# Fitting a minibinder to a mobile element protein

How does a small protein make a partner of a surface that is part oil and part salt? The helices of our target, a mobile element protein from Desulfovibrionaceae, mix alanines and leucines with lysines and glutamates, and a binder must accommodate whatever it covers. The structures here are computed, and the effect of each replacement is inferred from those predictions rather than measured.

The target: MSKRRKFSAEFKAKVALEALTGELTLTELASKYDVHPTMIAGWKRQAKEGMVASFSGKAASVKKDSEAEIRELHAKIGQLTVEKDFLERAFAKR

The starting binder, 65 residues long: PSPEEALRRAQRAMRDIEELARRIAKRAADGDDDDDGVFFVVVKALLTVHIFRRTVRRLLREARS

Predicted structure:
């Protein structure tokens, strides 16, 4: 009997991201990562729903042992957003 | 700061975000914890980096013209 594959959150997120960008079709992603297209479609849908919740401030609960790192991650995302805005203005006004 | 310095700072921040996302996902996996919340956090982080890289690529292309 073939063993059921388990996928890490990192791997699922990477594949879902590529599905969201639309550069490759679900079928192409399935071939690239050797994952059934229906799995990828599910991950893509979950990512879209999770992003909506995150933007509305109703993020899903997270385990306590990751809270500090998640807080630091959000701080770094904020930092990146500031730098992005600066770069867009600087290059646009050249 | 100069645009070049701001770009370096942004690139470092992108690497930090990716590393933090990787550590968060690994810690959840070590706890045998396939938490949907961790998945969403990691996707948001990686998508943010992806979008920013596309923005940088566009800005550098425009600067060459």
């Amino acid at each position: 009997m073939s063993k059921r594959r388990k996928f890490s959150a990192e791997f699922k997120a990477k594949v879902a991201l590529e599905a969201l960008t639309g550069e490759l079709t679900l079928t192409e992603l399935a071939s690239k990562y050797d994952v059934h297209p229906t799995m990828i479609a599910g991950w893509k849908r979950q990512a879209k729903e999770g992003m909506v919740a995150s933007f509305s401030g109703k993020a899903a609960s997270v385990k306590k042992d990751s809270e500090a790192e998640i807080r630091e991650l959000h701080a770094k995302i904020g930092q990146l957003t500031v730098e992005k805005d600066f770069l867009e203005r600087a290059f646009a006004k050249r | 700061p100069s645009p070049e310095e701001a770009l370096r700072r942004a690139q470092r921040a992108m690497r930090d975000i990716e590393e933090l996302a990787r550590r968060i996902a690994k810690r959840a996996a070590d706890g045998d914890d396939d938490d949907d919340g961790v998945f969403f956090v990691v996707v948001k982080a990686l998508l943010t980096v992806h979008i920013f890289r596309r923005t940088v690529r566009r800005l550098l292309r425009e600067a060459r013209s």

Each mutant is made from the best binder so far, the baseline, and compared with it. All replacements are in the binder.

1. With lysine in place of Arg27, leucine in place of Val43 and valine in place of Leu59, how well does the binder bind? Better than before, the prediction says. The starting design has no reliable placement, but this mutant does. On its first helix, Lys27 forms a salt bridge with target Glu69 and a hydrogen bond to the backbone of target Asp65. On its second, Leu43 rests against target Ala13, Leu17, Ala47 and Met51, and Val59 meets target Phe91. Leucine's longer reach may suit that nonpolar patch, though the three replacements share the credit. All enter the baseline.

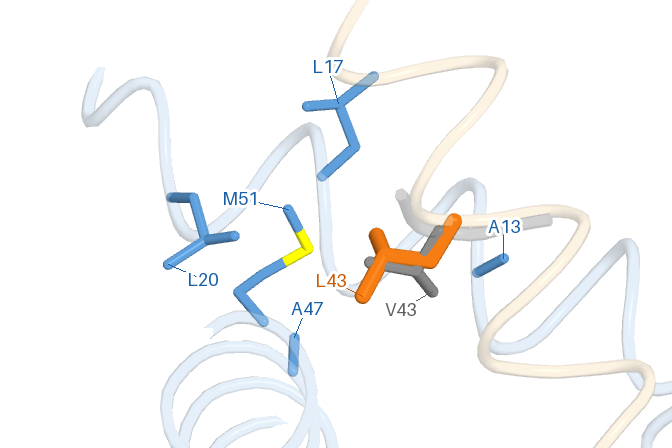
Leucine (orange) in place of Val43 (gray), with target Ala13, Leu17, Leu20, Ala47 and Met51 (blue). Only one of the repeated predictions is pictured each time, with dashes for its possible hydrogen bonds; the text follows the consensus of the predictions, so the two can differ.

2. Can you tell me whether affinity improves with leucine in place of Ala6, histidine in place of Leu43 and leucine in place of Phe52? No, predicted affinity drops sharply, and the placement becomes uncertain. In the baseline, Ala6 lies against target Phe86 and Leu87, and Phe52 covers target Leu80, Lys84 and Leu87. Resizing both may spoil that fit, while histidine brings polar atoms to Leu43's oily patch.

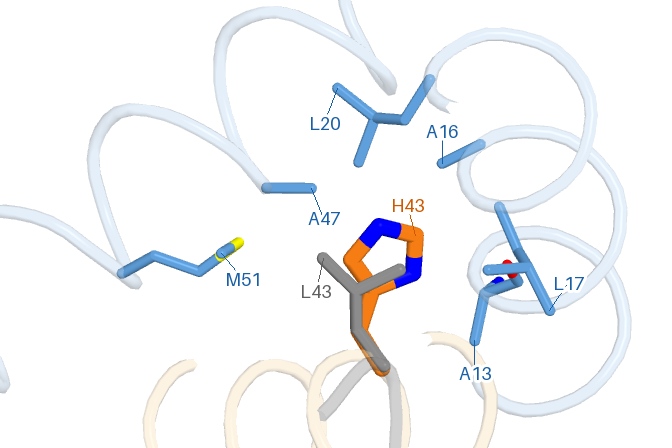
Histidine in place of Leu43, with target Ala13, Leu17, Ala47 and Met51.

3. Does putting valine in place of Phe39, glutamine in place of Val41 and tyrosine in place of Lys44 reduce the binder's hold? Yes, the modelled hold is reduced, and no dependable arrangement emerges. Val41 and Lys44 only graze the target, whereas Phe39 spreads across target Lys12, Ala13, Ala16, Gln46 and Ala47. Losing that broad ring is the likeliest cause.

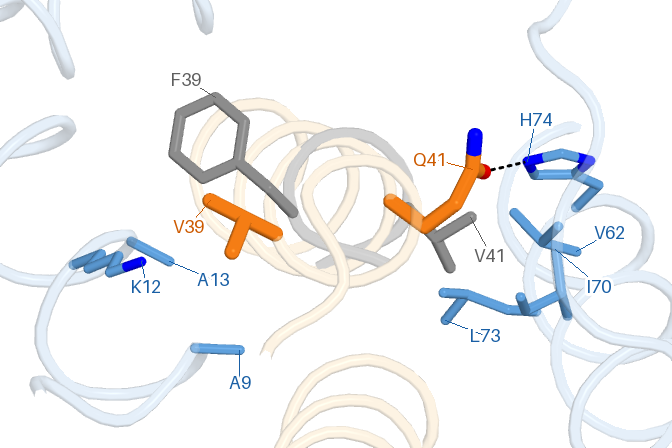
Valine in place of Phe39 and glutamine in place of Val41, with target Lys12, Ala13, Ile70 and Leu73.

4. With tryptophan in place of Asp33 and glutamine in place of Phe39, does the binder bind more or less avidly? Less avidly, by the prediction, with its position again in doubt. Asp33, in the loop between the helices, has no steady partner in this baseline. Suspicion returns to Phe39, since a polar amide is a poor substitute for an aromatic face.

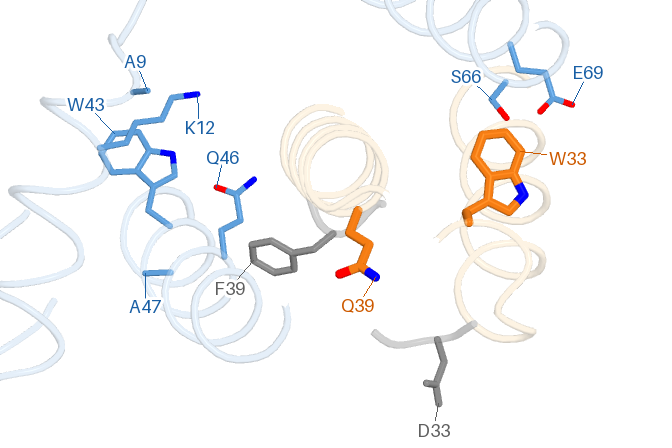
Glutamine in place of Phe39 and tryptophan in place of Asp33, with target Lys12, Trp43, Gln46 and Glu69.

5. How well does it bind with serine in place of Val38 and lysine in place of Leu43? It is expected to bind less well, and cannot be placed with confidence. Val38 normally covers target Ala9, and Leu43 sits among nonpolar target side chains. Both replacements add polarity, and burying lysine's charge would probably be costly.

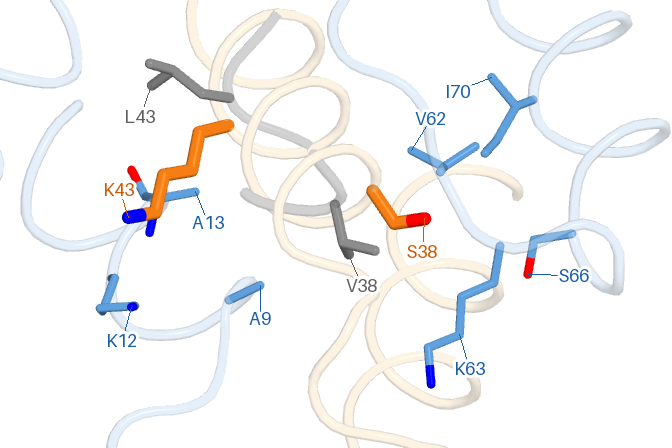
Lysine in place of Leu43 and serine in place of Val38, laid onto the earlier design's pose, with target Ala9, Lys12, Ala13 and Val62.

6. Would you say affinity improves with methionine in place of Asp16 and valine in place of Ile51? No, predicted affinity is about steady. Methionine still lies along target Lys76 but gives up aspartate's salt bridge, and valine loses a faint contact with target Lys84. Binder Leu20 gains contact with target Glu69. The bridge seems dispensable or compensated for, and the baseline stands.

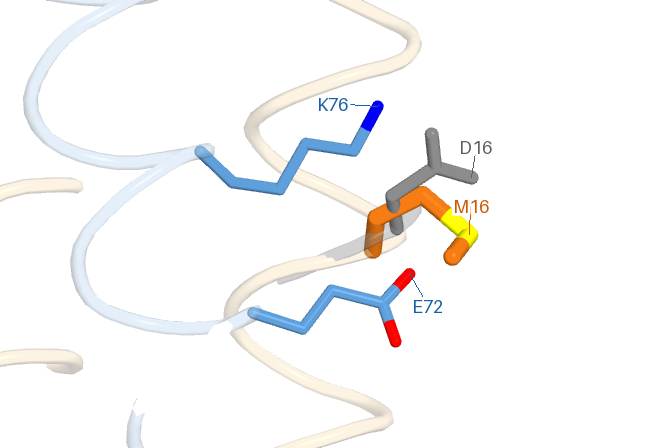
Methionine in place of Asp16, with target Glu72 and Lys76.

7. Is the hold reduced by valine in place of Leu46 and leucine in place of His50? Yes, the computed hold weakens, leaving no clear binding arrangement. In the baseline, Leu46 meets target Ala13 and His50 meets target Thr21. Valine may fall short, and leucine may suit threonine's hydroxyl less well than histidine does.

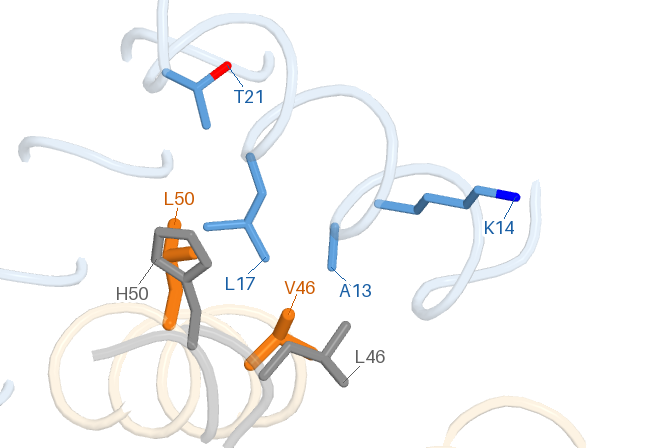
Valine in place of Leu46 and leucine in place of His50, with target Ala13, Lys14, Leu17 and Thr21.

8. With glycine in place of Asp16, valine in place of Ile17 and arginine in place of Ala45, is binding more or less avid? Far less avid, the prediction suggests, with no trustworthy placement. Ile17 nestles among target Leu73, Lys76, Ile77 and Leu80, and Ala45 faces the same Leu73. Valine could leave a gap where arginine adds bulk and charge. Glycine removes the bridge to target Lys76 and may loosen the helix.

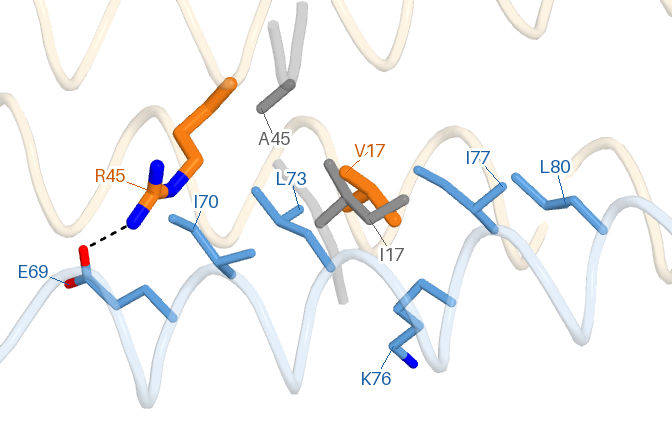
Valine in place of Ile17 and arginine in place of Ala45, with target Leu73, Lys76, Ile77 and Leu80.

9. How does binding fare with tyrosine in place of both Ala6 and Ile17? It is predicted to be weaker, and the complex is poorly defined. These first-helix residues already touch the target, Ala6 at its Phe86 and Leu87, and Ile17 between its Leu73 and Leu80. There may be too little room for a phenol ring at one site or both.

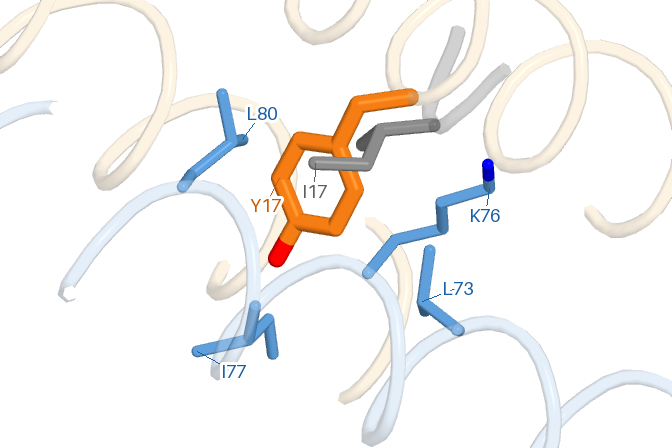
Tyrosine in place of Ile17, with target Leu73, Lys76, Ile77 and Leu80.

10. Can anyone say whether affinity improves with lysine in place of Arg9, glycine in place of Ala13 and arginine in place of Lys27? No, computed affinity stays about level. Lys9 adds a salt bridge to an existing contact with target Glu83, while glycine loses alanine's contact with target Leu80. Arg27 keeps the bridge to target Glu69 without the backbone hydrogen bond, and binder Leu20 picks up target Lys76. Gains and losses may cancel, and none is carried forward.

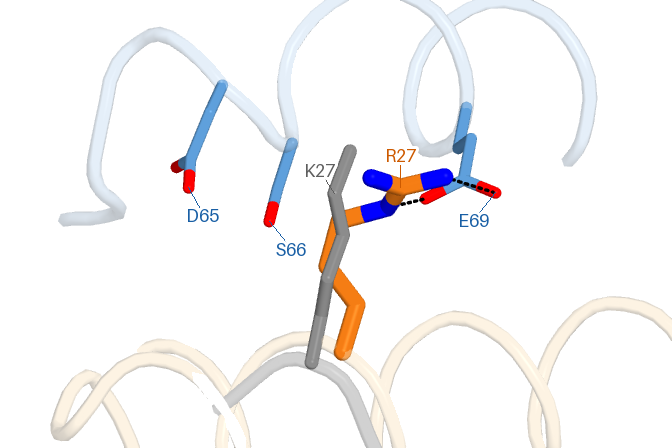
Arginine in place of Lys27, with target Asp65, Ser66 and Glu69.

11. Does the hold lessen with tryptophan in place of Asp16 and glutamine in place of His50? Yes, the predicted hold lessens, and the binder's position becomes unclear. The original residues meet target Lys76 and Thr21, respectively. Since the methionine mutant manages without Asp16's salt bridge, tryptophan's bulk or the loss of histidine's ring seems a likelier cause than the missing charge.

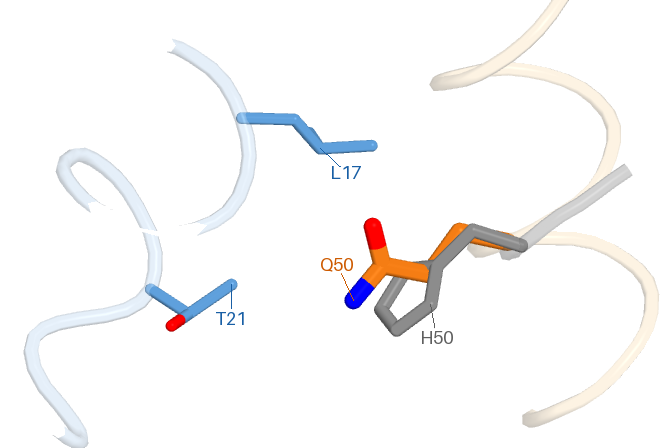
Glutamine in place of His50, with target Leu17 and Thr21.

12. With glutamate in place of Gly31 and phenylalanine in place of Leu43, does the binder bind more or less avidly? More avidly, as modelled. Phenylalanine keeps all of leucine's partners and also reaches target Ala16 and Leu20. Glu31, where glycine has no steady contact, sits near the like charge of target Asp65. Fuller coverage of the nonpolar patch is therefore the more plausible benefit, though neither replacement is tested alone. Both join the baseline.

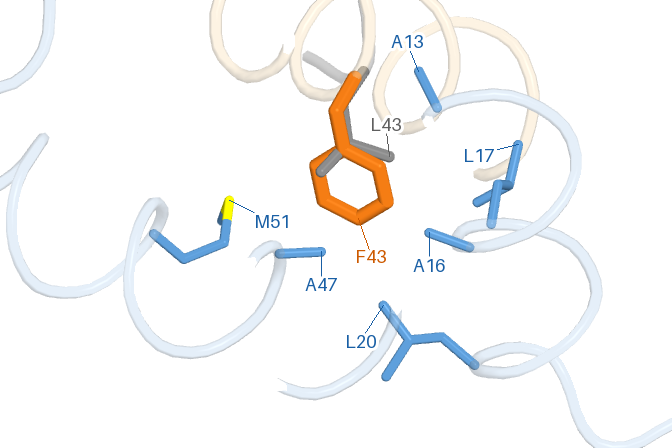
Phenylalanine in place of Leu43, with target Ala13, Ala16, Leu17, Leu20, Ala47 and Met51.

13. How well does it bind with threonine in place of Ala13, arginine in place of Ile24 and tryptophan in place of Phe39? Less well, the computation indicates. Threonine keeps target Leu80 and adds target Gln79 and a hydrogen bond to target Glu83. Arginine trades isoleucine's fit against target Glu69, Ile70 and Leu73 for a salt bridge to that glutamate. Tryptophan gains target Ala9 and Trp43 but loses target Ala16. Elsewhere, binder Leu7 and Val41 gain contacts while Arg9 and Lys27 lose some. The new polar bonds may not repay the lost nonpolar fit.

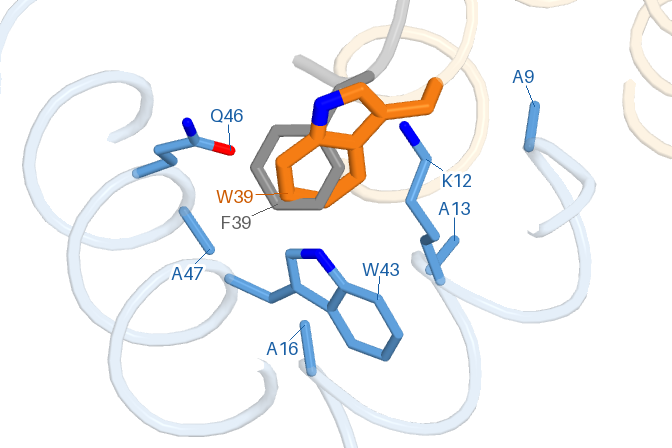
Tryptophan in place of Phe39, with target Ala9, Lys12, Ala16, Trp43 and Gln46.

14. Do you think affinity improves with glycine in place of Ala10 and glutamine in place of Asp33? Yes, predicted affinity improves greatly. Position 10 only brushes target Leu80 and Glu83 either way. Asp33 by now has a salt bridge with target Lys63, and glutamine keeps the contact without the bridge. Binder Pro3, Ala13 and Thr48 gain target Phe86, Gln79 and Leu80, respectively, while Lys27 loses its backbone hydrogen bond. The binder may settle differently, but the local contacts do not explain so large a gain. Both replacements are kept.

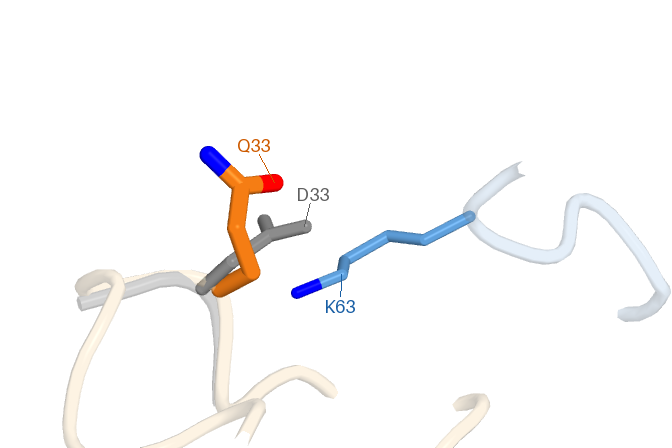
Glutamine in place of Asp33, with target Lys63.

15. Does putting glutamine in place of Phe39, phenylalanine in place of Val42 and isoleucine in place of Ala45 loosen the hold? Yes, the expected hold is far weaker, with no convincing placement. Phe39's broad contact is sacrificed again. Val42, against target Glu10 and Ala13, and Ala45, against target Leu73, both grow and may crowd their partners.

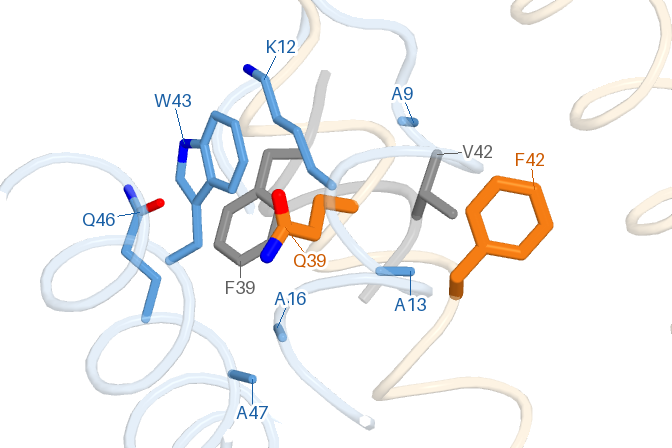
Glutamine in place of Phe39 and phenylalanine in place of Val42, with target Lys12, Ala13, Ala16 and Gln46.

16. With isoleucine in place of Met14 and tyrosine in place of Ala63, is binding more or less avid? Apparently neither, as predicted binding is about unchanged. Glancing contacts with target Leu80 and Phe91, respectively, become fuller. Binder Lys44 gains target His74, while binder Ala13 loses target Gln79. Extra contact here seems to buy little, and the baseline stays.

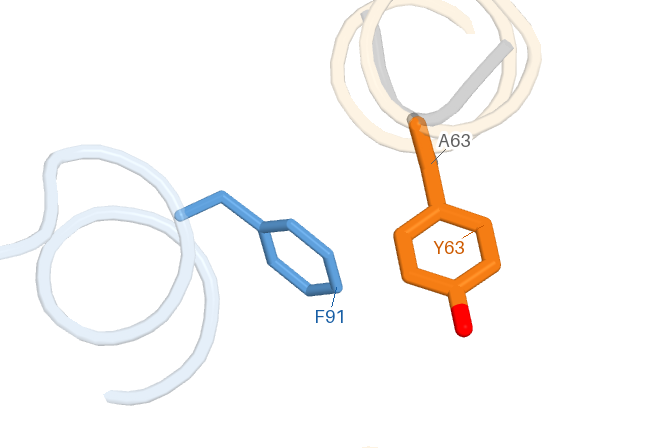
Tyrosine in place of Ala63, with target Phe91.

The best design is mutant 14, which differs from the start by Gly10, Lys27, Glu31, Gln33, Phe43 and Val59. Its interface is confidently modelled, and it is predicted to bind far better than the starting binder.

Its sequence: PSPEEALRRGQRAMRDIEELARRIAKKAADEDQDDDGVFFVVFKALLTVHIFRRTVRRVLREARS

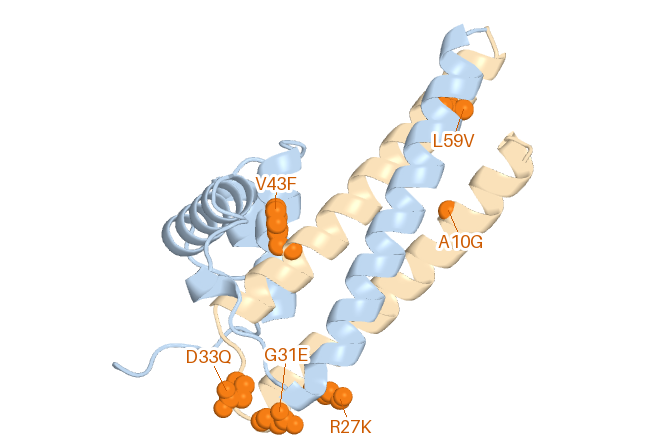
The final complex, with the target pale blue, the binder pale orange and side chains that differ from the start as orange spheres.

What, then, does this target want? The predictions favor broad nonpolar side chains on the binder's second helix: phenylalanine at 39, against target Lys12, Ala13, Ala16, Gln46 and Ala47, and phenylalanine at 43, reaching target Leu17, Leu20 and Met51. Binder Ile17, Ile24 and Phe52 cover the nonpolar stripe from target Ile70 to Leu87, with small alanines at 6 and 45. Positive side chains at binder 9, 23 and 27 pair with target Glu83 or Glu69, and His50 rests by target Thr21. Gly10 and Gln33 are favored together, for reasons that remain unclear.

The predictions disfavor mutants that put small or polar residues at 39 or 43, add bulk at 6 or 45, or resize Ile17. Because the replacements always come in groups, each of these preferences remains an inference.